User: The target is a bacterial phage gp6-like head-tail connector protein: MSIITLSARKAYLRELTTDLDPPLTVALESASAEVRHFLGFDPETEFGSSDIPSDLAMAAMLLAQVHADAGDPVQNEARRVAAQRLLLPYRTNTGIGGA

The starting design is a 71-residue minibinder: SKEELMEMMKDMMKDFKEILKGFGLSSEQVENIMEFMYEIVIEFMKDRGFDEEDYEEIKKFYDKVLEEENN

The predicted pose of the binder on its target:
């Protein structure tokens, strides 16, 4: 059972971060958007908020680091590559709808 | 590999704590967000069939990361 969804994680973190610096909130929202764009679908819609695979949650956390840390492009590329490796199997599950 | 995933998870936890501290969050805010991240890591490890020794290694590393700010 997934403890968290991309949308639920965003909502949960907003509750925890009500008084937080806006750049952190934007970083988390940007990470969620990047996952949706990479996959081509919204995982919350496809899996339901309680059934999102942990691979997607891990990828979102890595991407949140990318969007929160503007400093090291080499490290951020490594984070993005790792995130994309976690997401890639799920792209093929959504890309097979035409046949 | 399992070893590569272990290193990725450790790097993510260490890096995320440093990023959060850079935003000037309180220790309580940092710990709450780090605990949230830790739950994601544990669930990921469960889905990938890591064993109890792996969980203990991650927990030990996580505890070390949280304590590093004291020095």
């Amino acid at each position: 059972m997934s403890i968290i969804t991309l949308s639920a994680r965003k909502a949960y973190l907003r509750e925890l971060t009500t008084d937080l610096d806006p750049p952190l909130t934007v970083a988390l929202e940007s990470a969620s958007a990047e996952v949706r764009h990479f996959l081509g679908f919204d995982p919350e819609t496809e899996f339901g908020s309680s059934d999102i695979p942990s691979d997607l949650a891990m990828a979102a956390m890595l991407l949140a680091q990318v969007h929160a840390d503007a400093g090291d492009p080499v490290q951020n590329e490594a984070r993005r590559v790792a995130a994309q490796r976690l997401l890639l199997p799920y792209r093929t599950n959504t890309g097979i709808g035409g046949a | 590999s399992k070893e590569e995933l272990m290193e990725m998870m450790k790097d993510m936890m260490k890096d995320f704590k440093e990023i959060l501290k850079g935003f000037g969050l309180s220790s309580e805010q940092v710990e709450n967000i780090m605990e949230f991240m830790y739950e994601i890591v544990i669930e990921f490890m469960k889905d990938r069939g890591f064993d109890e020794e792996d969980y203990e290694e991650i927990k030990k590393f996580y505890d070390k990361v949280l304590e590093e700010e004291n020095n």

How does it sit?

Advisor: Every structure and binding outcome here is predicted from a model, not measured. The binder's first helix sets Met12, Phe16 and Ile19 along the target's Met58 to Asp69 stretch, and Phe23, in the following loop, covers target Leu24 and Ala68. The second helix runs from Ile33 and Phe36, against target Leu13, to Phe44, Asp47 and Arg48, around target Ser54 and Asp55. Each mutant is built on the best design so far, the template.

User: What does F36R do to complex formation?

Advisor: It is predicted to leave it about the same. Phe36 rests on target Arg9, Tyr12 and Leu13, whereas Arg36 forms a salt bridge with target Asp55 in a different pose, perhaps offsetting the lost packing. The template stays.

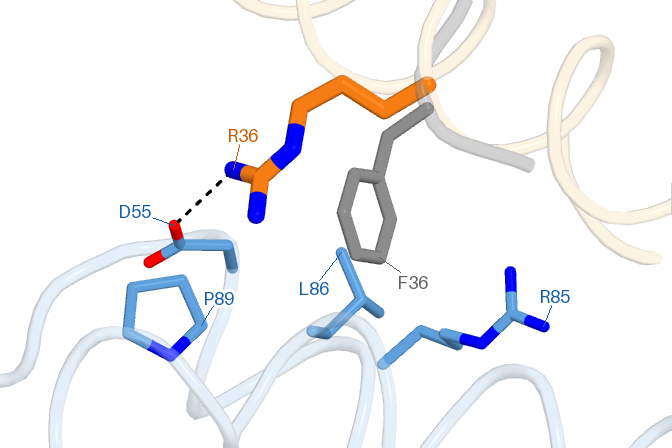
F36R near target Asp55, Arg85, Leu86 and Pro89 (blue), with the old binder laid onto the new pose, the old side chain gray and the new one orange. In every panel, a dashed line is a polar contact in that particular model; some don't hold up in repeat predictions, and the text doesn't count them.

User: Does the E39Q mutant gain or lose affinity?

Advisor: Neither; predicted affinity is essentially unchanged. Neither side chain holds a lasting target contact from this second-helix site, though binder Met8 now reaches target Leu62. The substitution is not kept.

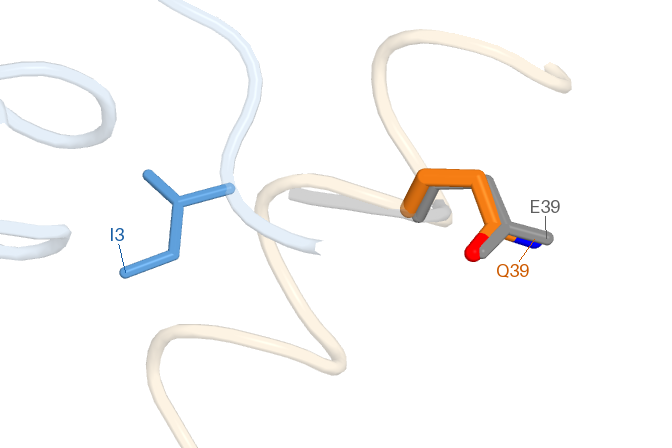
E39Q near target Ile3.

User: Which binds more tightly, I33N with E39K or the template?

Advisor: The template is predicted to. The mutant cannot be placed reliably, so its contacts are unknown. Polar asparagine may be a poor replacement for Ile33 against target Leu13, but the two substitutions cannot be separated.

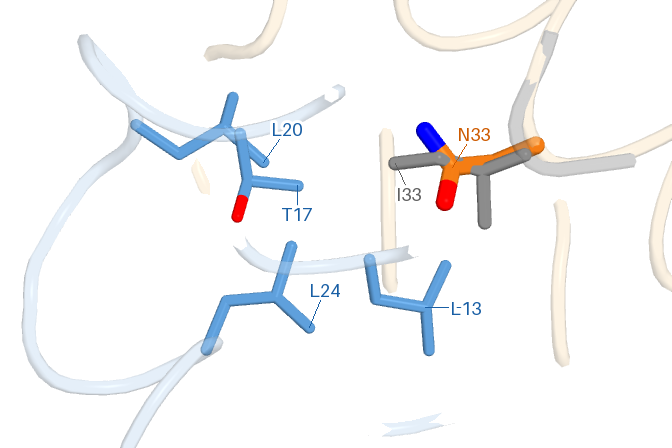
I33N, with the mutant laid onto the earlier pose, near target Leu13, Thr17, Leu20 and Leu24.

User: Do M37P, F44R and D47T damage the interface?

Advisor: Yes, predicted binding suffers badly, and no dependable pose emerges. In the template, Met37 touches target Met61, Phe44 covers target Met58 and Leu86, and Asp47 hydrogen-bonds to target Ser54. Proline may disrupt the second helix and arginine may suit that greasy patch poorly, but no single cause is isolated.

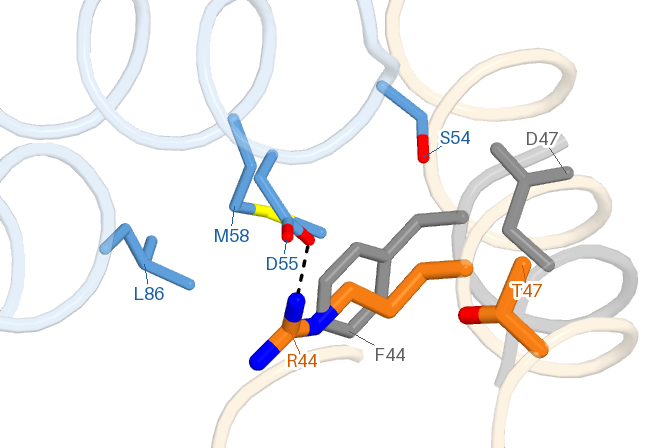
F44R and D47T near target Ser54, Asp55, Met58 and Leu86.

User: How does M37Y affect complex formation?

Advisor: It is predicted to be disfavoured. Tyr37 lies against target Met61 as methionine does, and binder Asn32 gains target Leu16, so the contacts do not explain the loss. A flexible side chain may simply fit better.

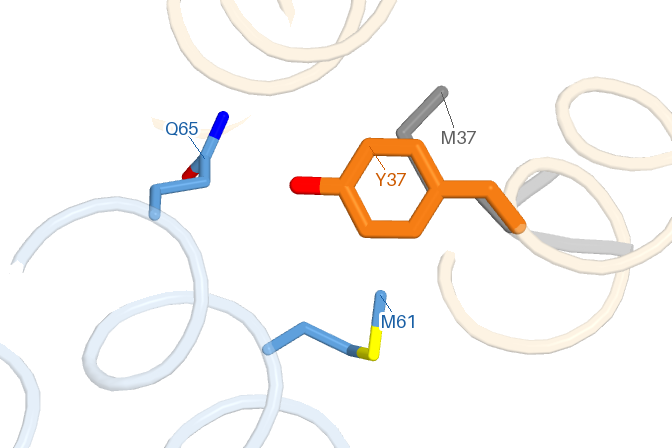
M37Y near target Met61 and Gln65.

User: Does M12S with L20F gain or lose affinity?

Advisor: It loses predicted affinity. In the first helix, Ser12 hydrogen-bonds to target Gln65 but gives up methionine's packing against target Met58 and Leu62, while Phe20 keeps leucine's contact with target Leu24. Lost hydrophobic cover is a plausible cause, even though binder Met8 and Met9 move onto that patch.

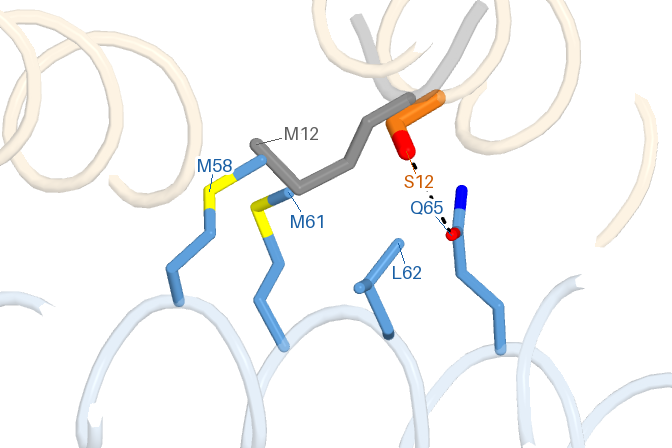
M12S near target Met58, Met61, Leu62 and Gln65.

User: Compare F36L with the template: which binds more tightly?

Advisor: Neither; they look equivalent in the model. Leu36 trades the ring's contacts with target Arg9, Tyr12 and Leu13 for target Ala11. As with F36R, the ring seems dispensable, and the template stands.

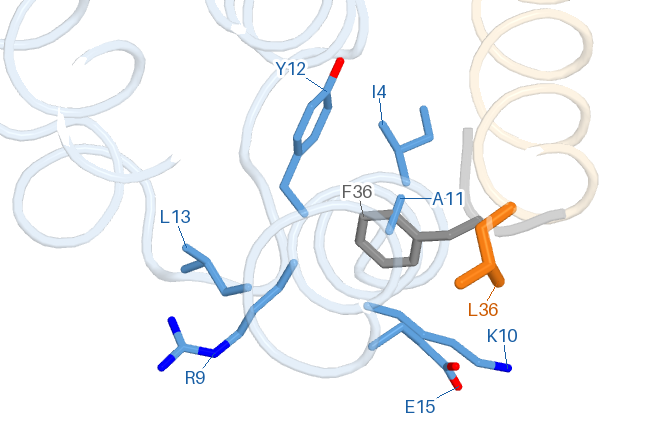
F36L near target Arg9, Ala11, Tyr12 and Leu13.

User: Do F23M, F44W and R48Q harm the interface?

Advisor: No, binding is expected to hold. Met23 keeps target Leu24 and Ala68 and adds Pro23. Trp44 retains phenylalanine's partners and adds a hydrogen bond to target Asp55, while Gln48 replaces the salt bridge to that aspartate with a hydrogen bond. The exchange looks even and is not carried forward.

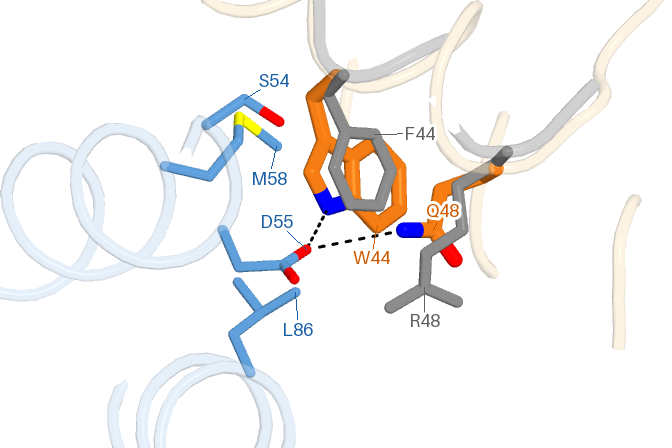
F44W and R48Q near target Ser54, Asp55, Met58 and Leu86.

User: What is the effect of I33F on complex formation?

Advisor: It is predicted to be favoured. Ile33 touches target Leu13, whereas Phe33 reaches target Met61, and binder Phe16 gains target Ala64. The larger ring probably fills out the central hydrophobic cluster. This mutant becomes the template.

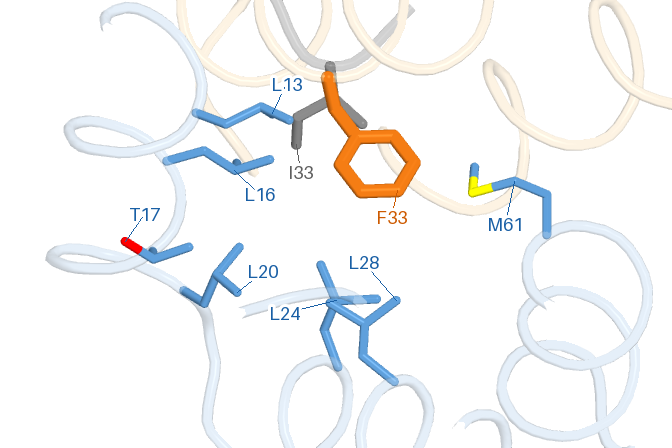
I33F near target Leu13, Leu24, Leu28 and Met61.

User: Does F23K with N32T raise or lower affinity?

Advisor: Neither; computed affinity stays about level. Lys23 only grazes the target around Pro23 and Ala68, where phenylalanine packs, while Thr32 settles on target Leu16, unlike the loosely placed asparagine. These effects may cancel, and neither substitution is kept.

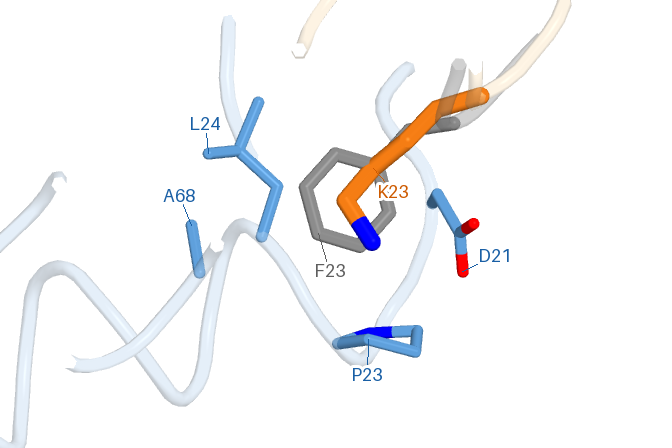
F23K near target Asp21, Pro23, Leu24 and Ala68.

User: Which binds more tightly, the template or the mutant with E28D, E35R and E43V?

Advisor: They are predicted to be equivalent, so the template stays. On the second helix, position 28 remains free of the target, Arg35 loses a faint touch on target Tyr12, and Val43 skims target Ser54 as glutamate does. These sites seem peripheral.

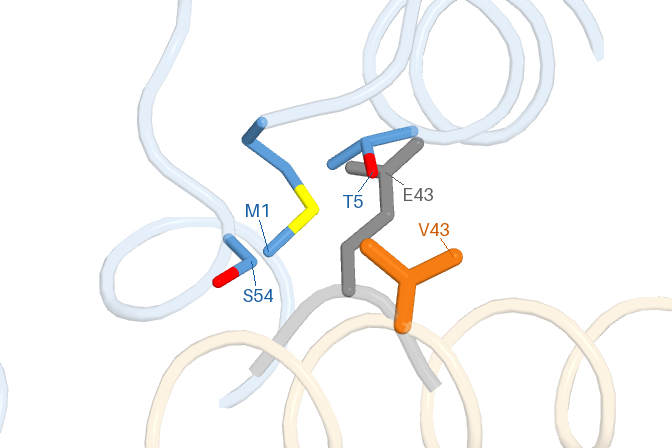
E43V near target Met1, Thr5 and Ser54.

User: Does D11P damage the interface?

Advisor: Yes, binding is predicted to suffer. Asp11 only brushes target Gln65 and Pro11 has no stable partner, so little contact is lost. More likely, proline, which lacks a backbone amide hydrogen, unsettles the first helix beside binder Met12.

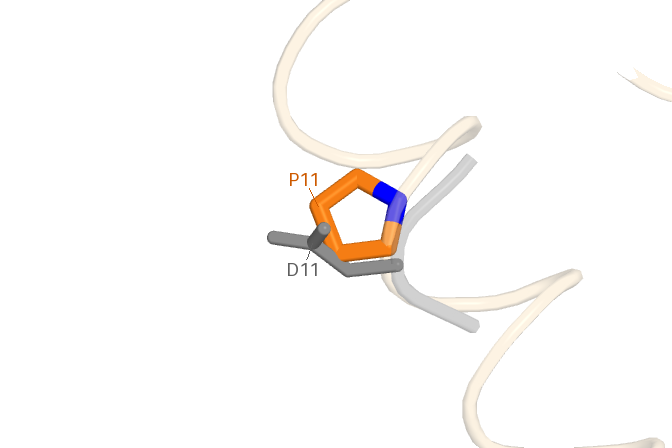
D11P, with no target residue close enough to draw.

User: What do F16W and E43K do to complex formation?

Advisor: They are predicted to favour it. Trp16 keeps phenylalanine's contacts with target Met61, Ala64 and Gln65 and extends to target Leu24 and Ala68. Lys43, like glutamate, only skims target Ser54. The broader ring is the likelier contributor, though it is not tested alone. Both enter the template.

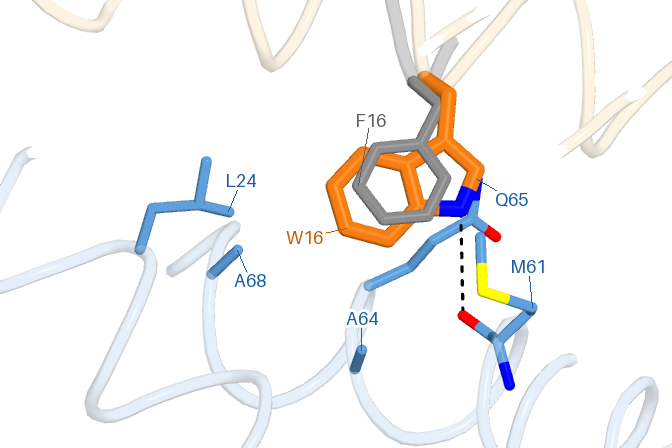
F16W near target Leu24, Met61, Ala64, Gln65 and Ala68.

User: Does F23M alone gain or lose affinity?

Advisor: Neither, by prediction. Met23 holds target Pro23 and Leu24 but lets go of Asp21 and Ala68, suggesting that this loop site tolerates lighter packing. The template keeps Phe23.

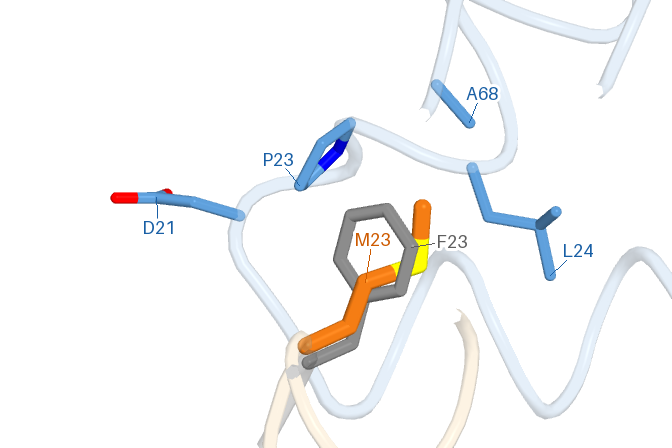
F23M near target Asp21, Pro23, Leu24 and Ala68.

User: Compare the mutant carrying L5E, F36E and E39K with the template: which binds more tightly?

Advisor: The mutant is predicted to. Glu36 drops the ring's packing against target Ile3, Leu6, Ser7 and Leu13, Lys39 loses glutamate's salt bridge to target Lys10, and position 5 stays clear of the target. Binder Ile19 gains target Ala68, but the contacts do not readily explain the improvement. All three are carried forward.

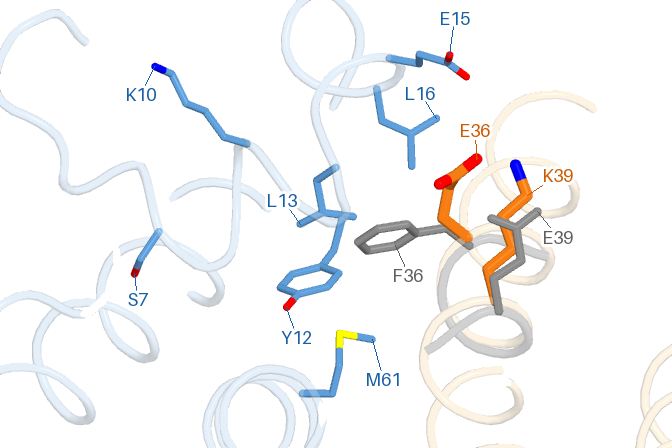
F36E and E39K near target Ser7, Lys10, Tyr12 and Leu13.

User: Does M12L harm the interface?

Advisor: No, modelled binding holds. Leu12 reproduces methionine's packing against target Met58, Met61 and Leu62 and its backbone hydrogen bond to target Gln65. A hydrophobic side chain of similar size apparently suffices. Met12 stays in the template.

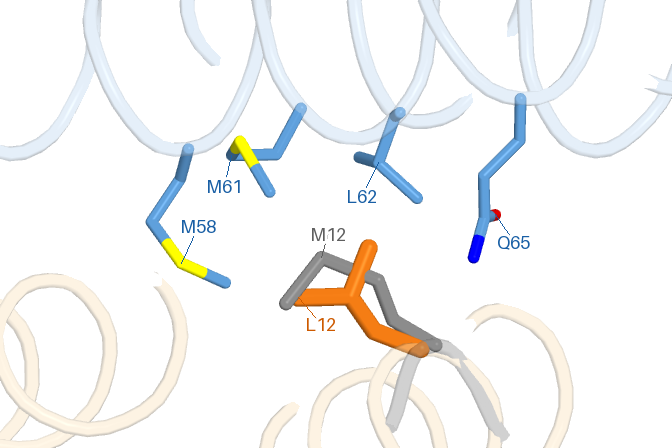
M12L near target Met58, Met61, Leu62 and Gln65.

User: How do F23H, L25E and S27P affect complex formation?

Advisor: It is predicted to be disfavoured. His23 hydrogen-bonds to target Asp21 but loses target Pro23 and Ala68. Glu25 sits closer than leucine, bonding to that aspartate's backbone while bringing like charges together. Position 27 stays unengaged. Binder Trp16 also loses target Leu24 and Ala68, so repulsion and looser packing may both contribute.

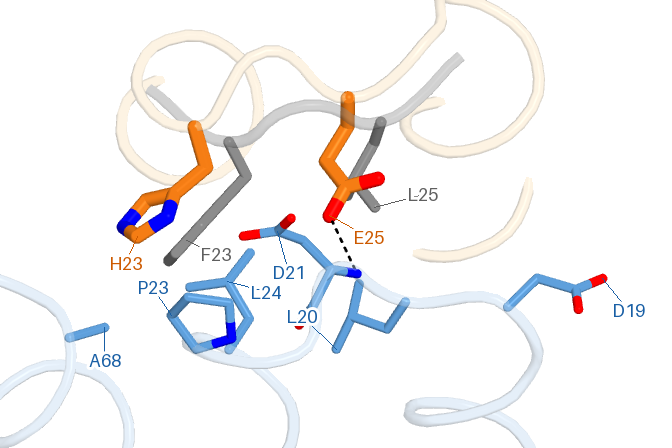
F23H and L25E near target Asp21, Pro23, Leu24 and Ala68.

User: Does M12T with I19V gain or lose affinity?

Advisor: It is predicted to lose a great deal. Thr12 keeps target Met58 and the backbone bond to target Gln65 but loses Met61 and Leu62. Val19 keeps target Asp69 but loses Gln65 and Ala68. Shortening both side chains probably leaves the first helix underpacked, though their shares are unknown.

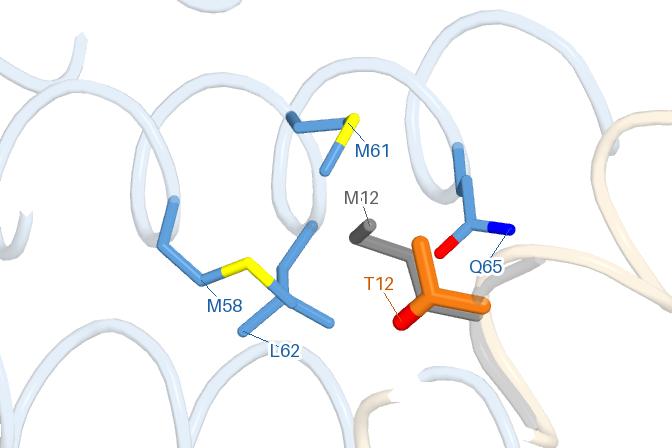
M12T near target Met58, Met61, Leu62 and Gln65.

User: Which design is best overall?

Advisor: The template with L5E, F16W, I33F, F36E, E39K and E43K, which has a confidently modelled interface and is predicted to bind far better than the start: SKEEEMEMMKDMMKDWKEILKGFGLSSEQVENFMEEMYKIVIKFMKDRGFDEEDYEEIKKFYDKVLEEENN

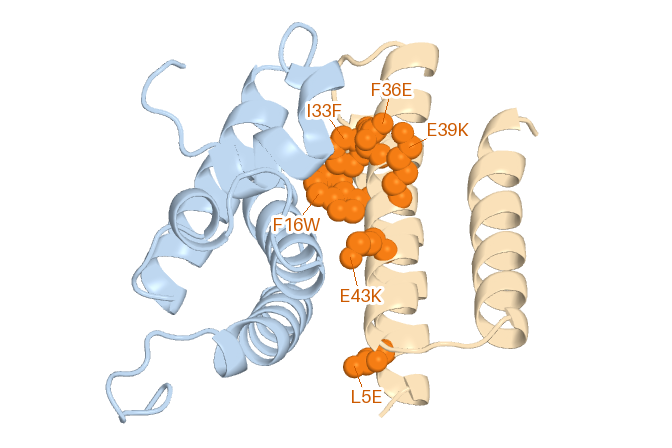
The final complex, with the target pale blue, the binder pale orange and the side chains that differ from the start as orange spheres.

User: What does this target want from a binder?

Advisor: The predictions favour generous hydrophobic cover of target Leu24, Met58, Met61, Leu62 and Ala68. On the binder, that means large aromatics at 16 and 33, methionine or leucine at 12, isoleucine at 19 and 40, methionine over tyrosine at 37, and phenylalanine or tryptophan at 44. Polar contacts border this core: binder Asp15 meets target Gln75 and Arg79, while binder Asp47 and Arg48 meet target Ser54 and Asp55. Binder positions 23, 36 and 43 appear more tolerant.

The predictions disfavour proline within the contacting helices and, judging from combined substitutions, small polar residues at binder 12 or 33 and added negative charge beside target Asp21.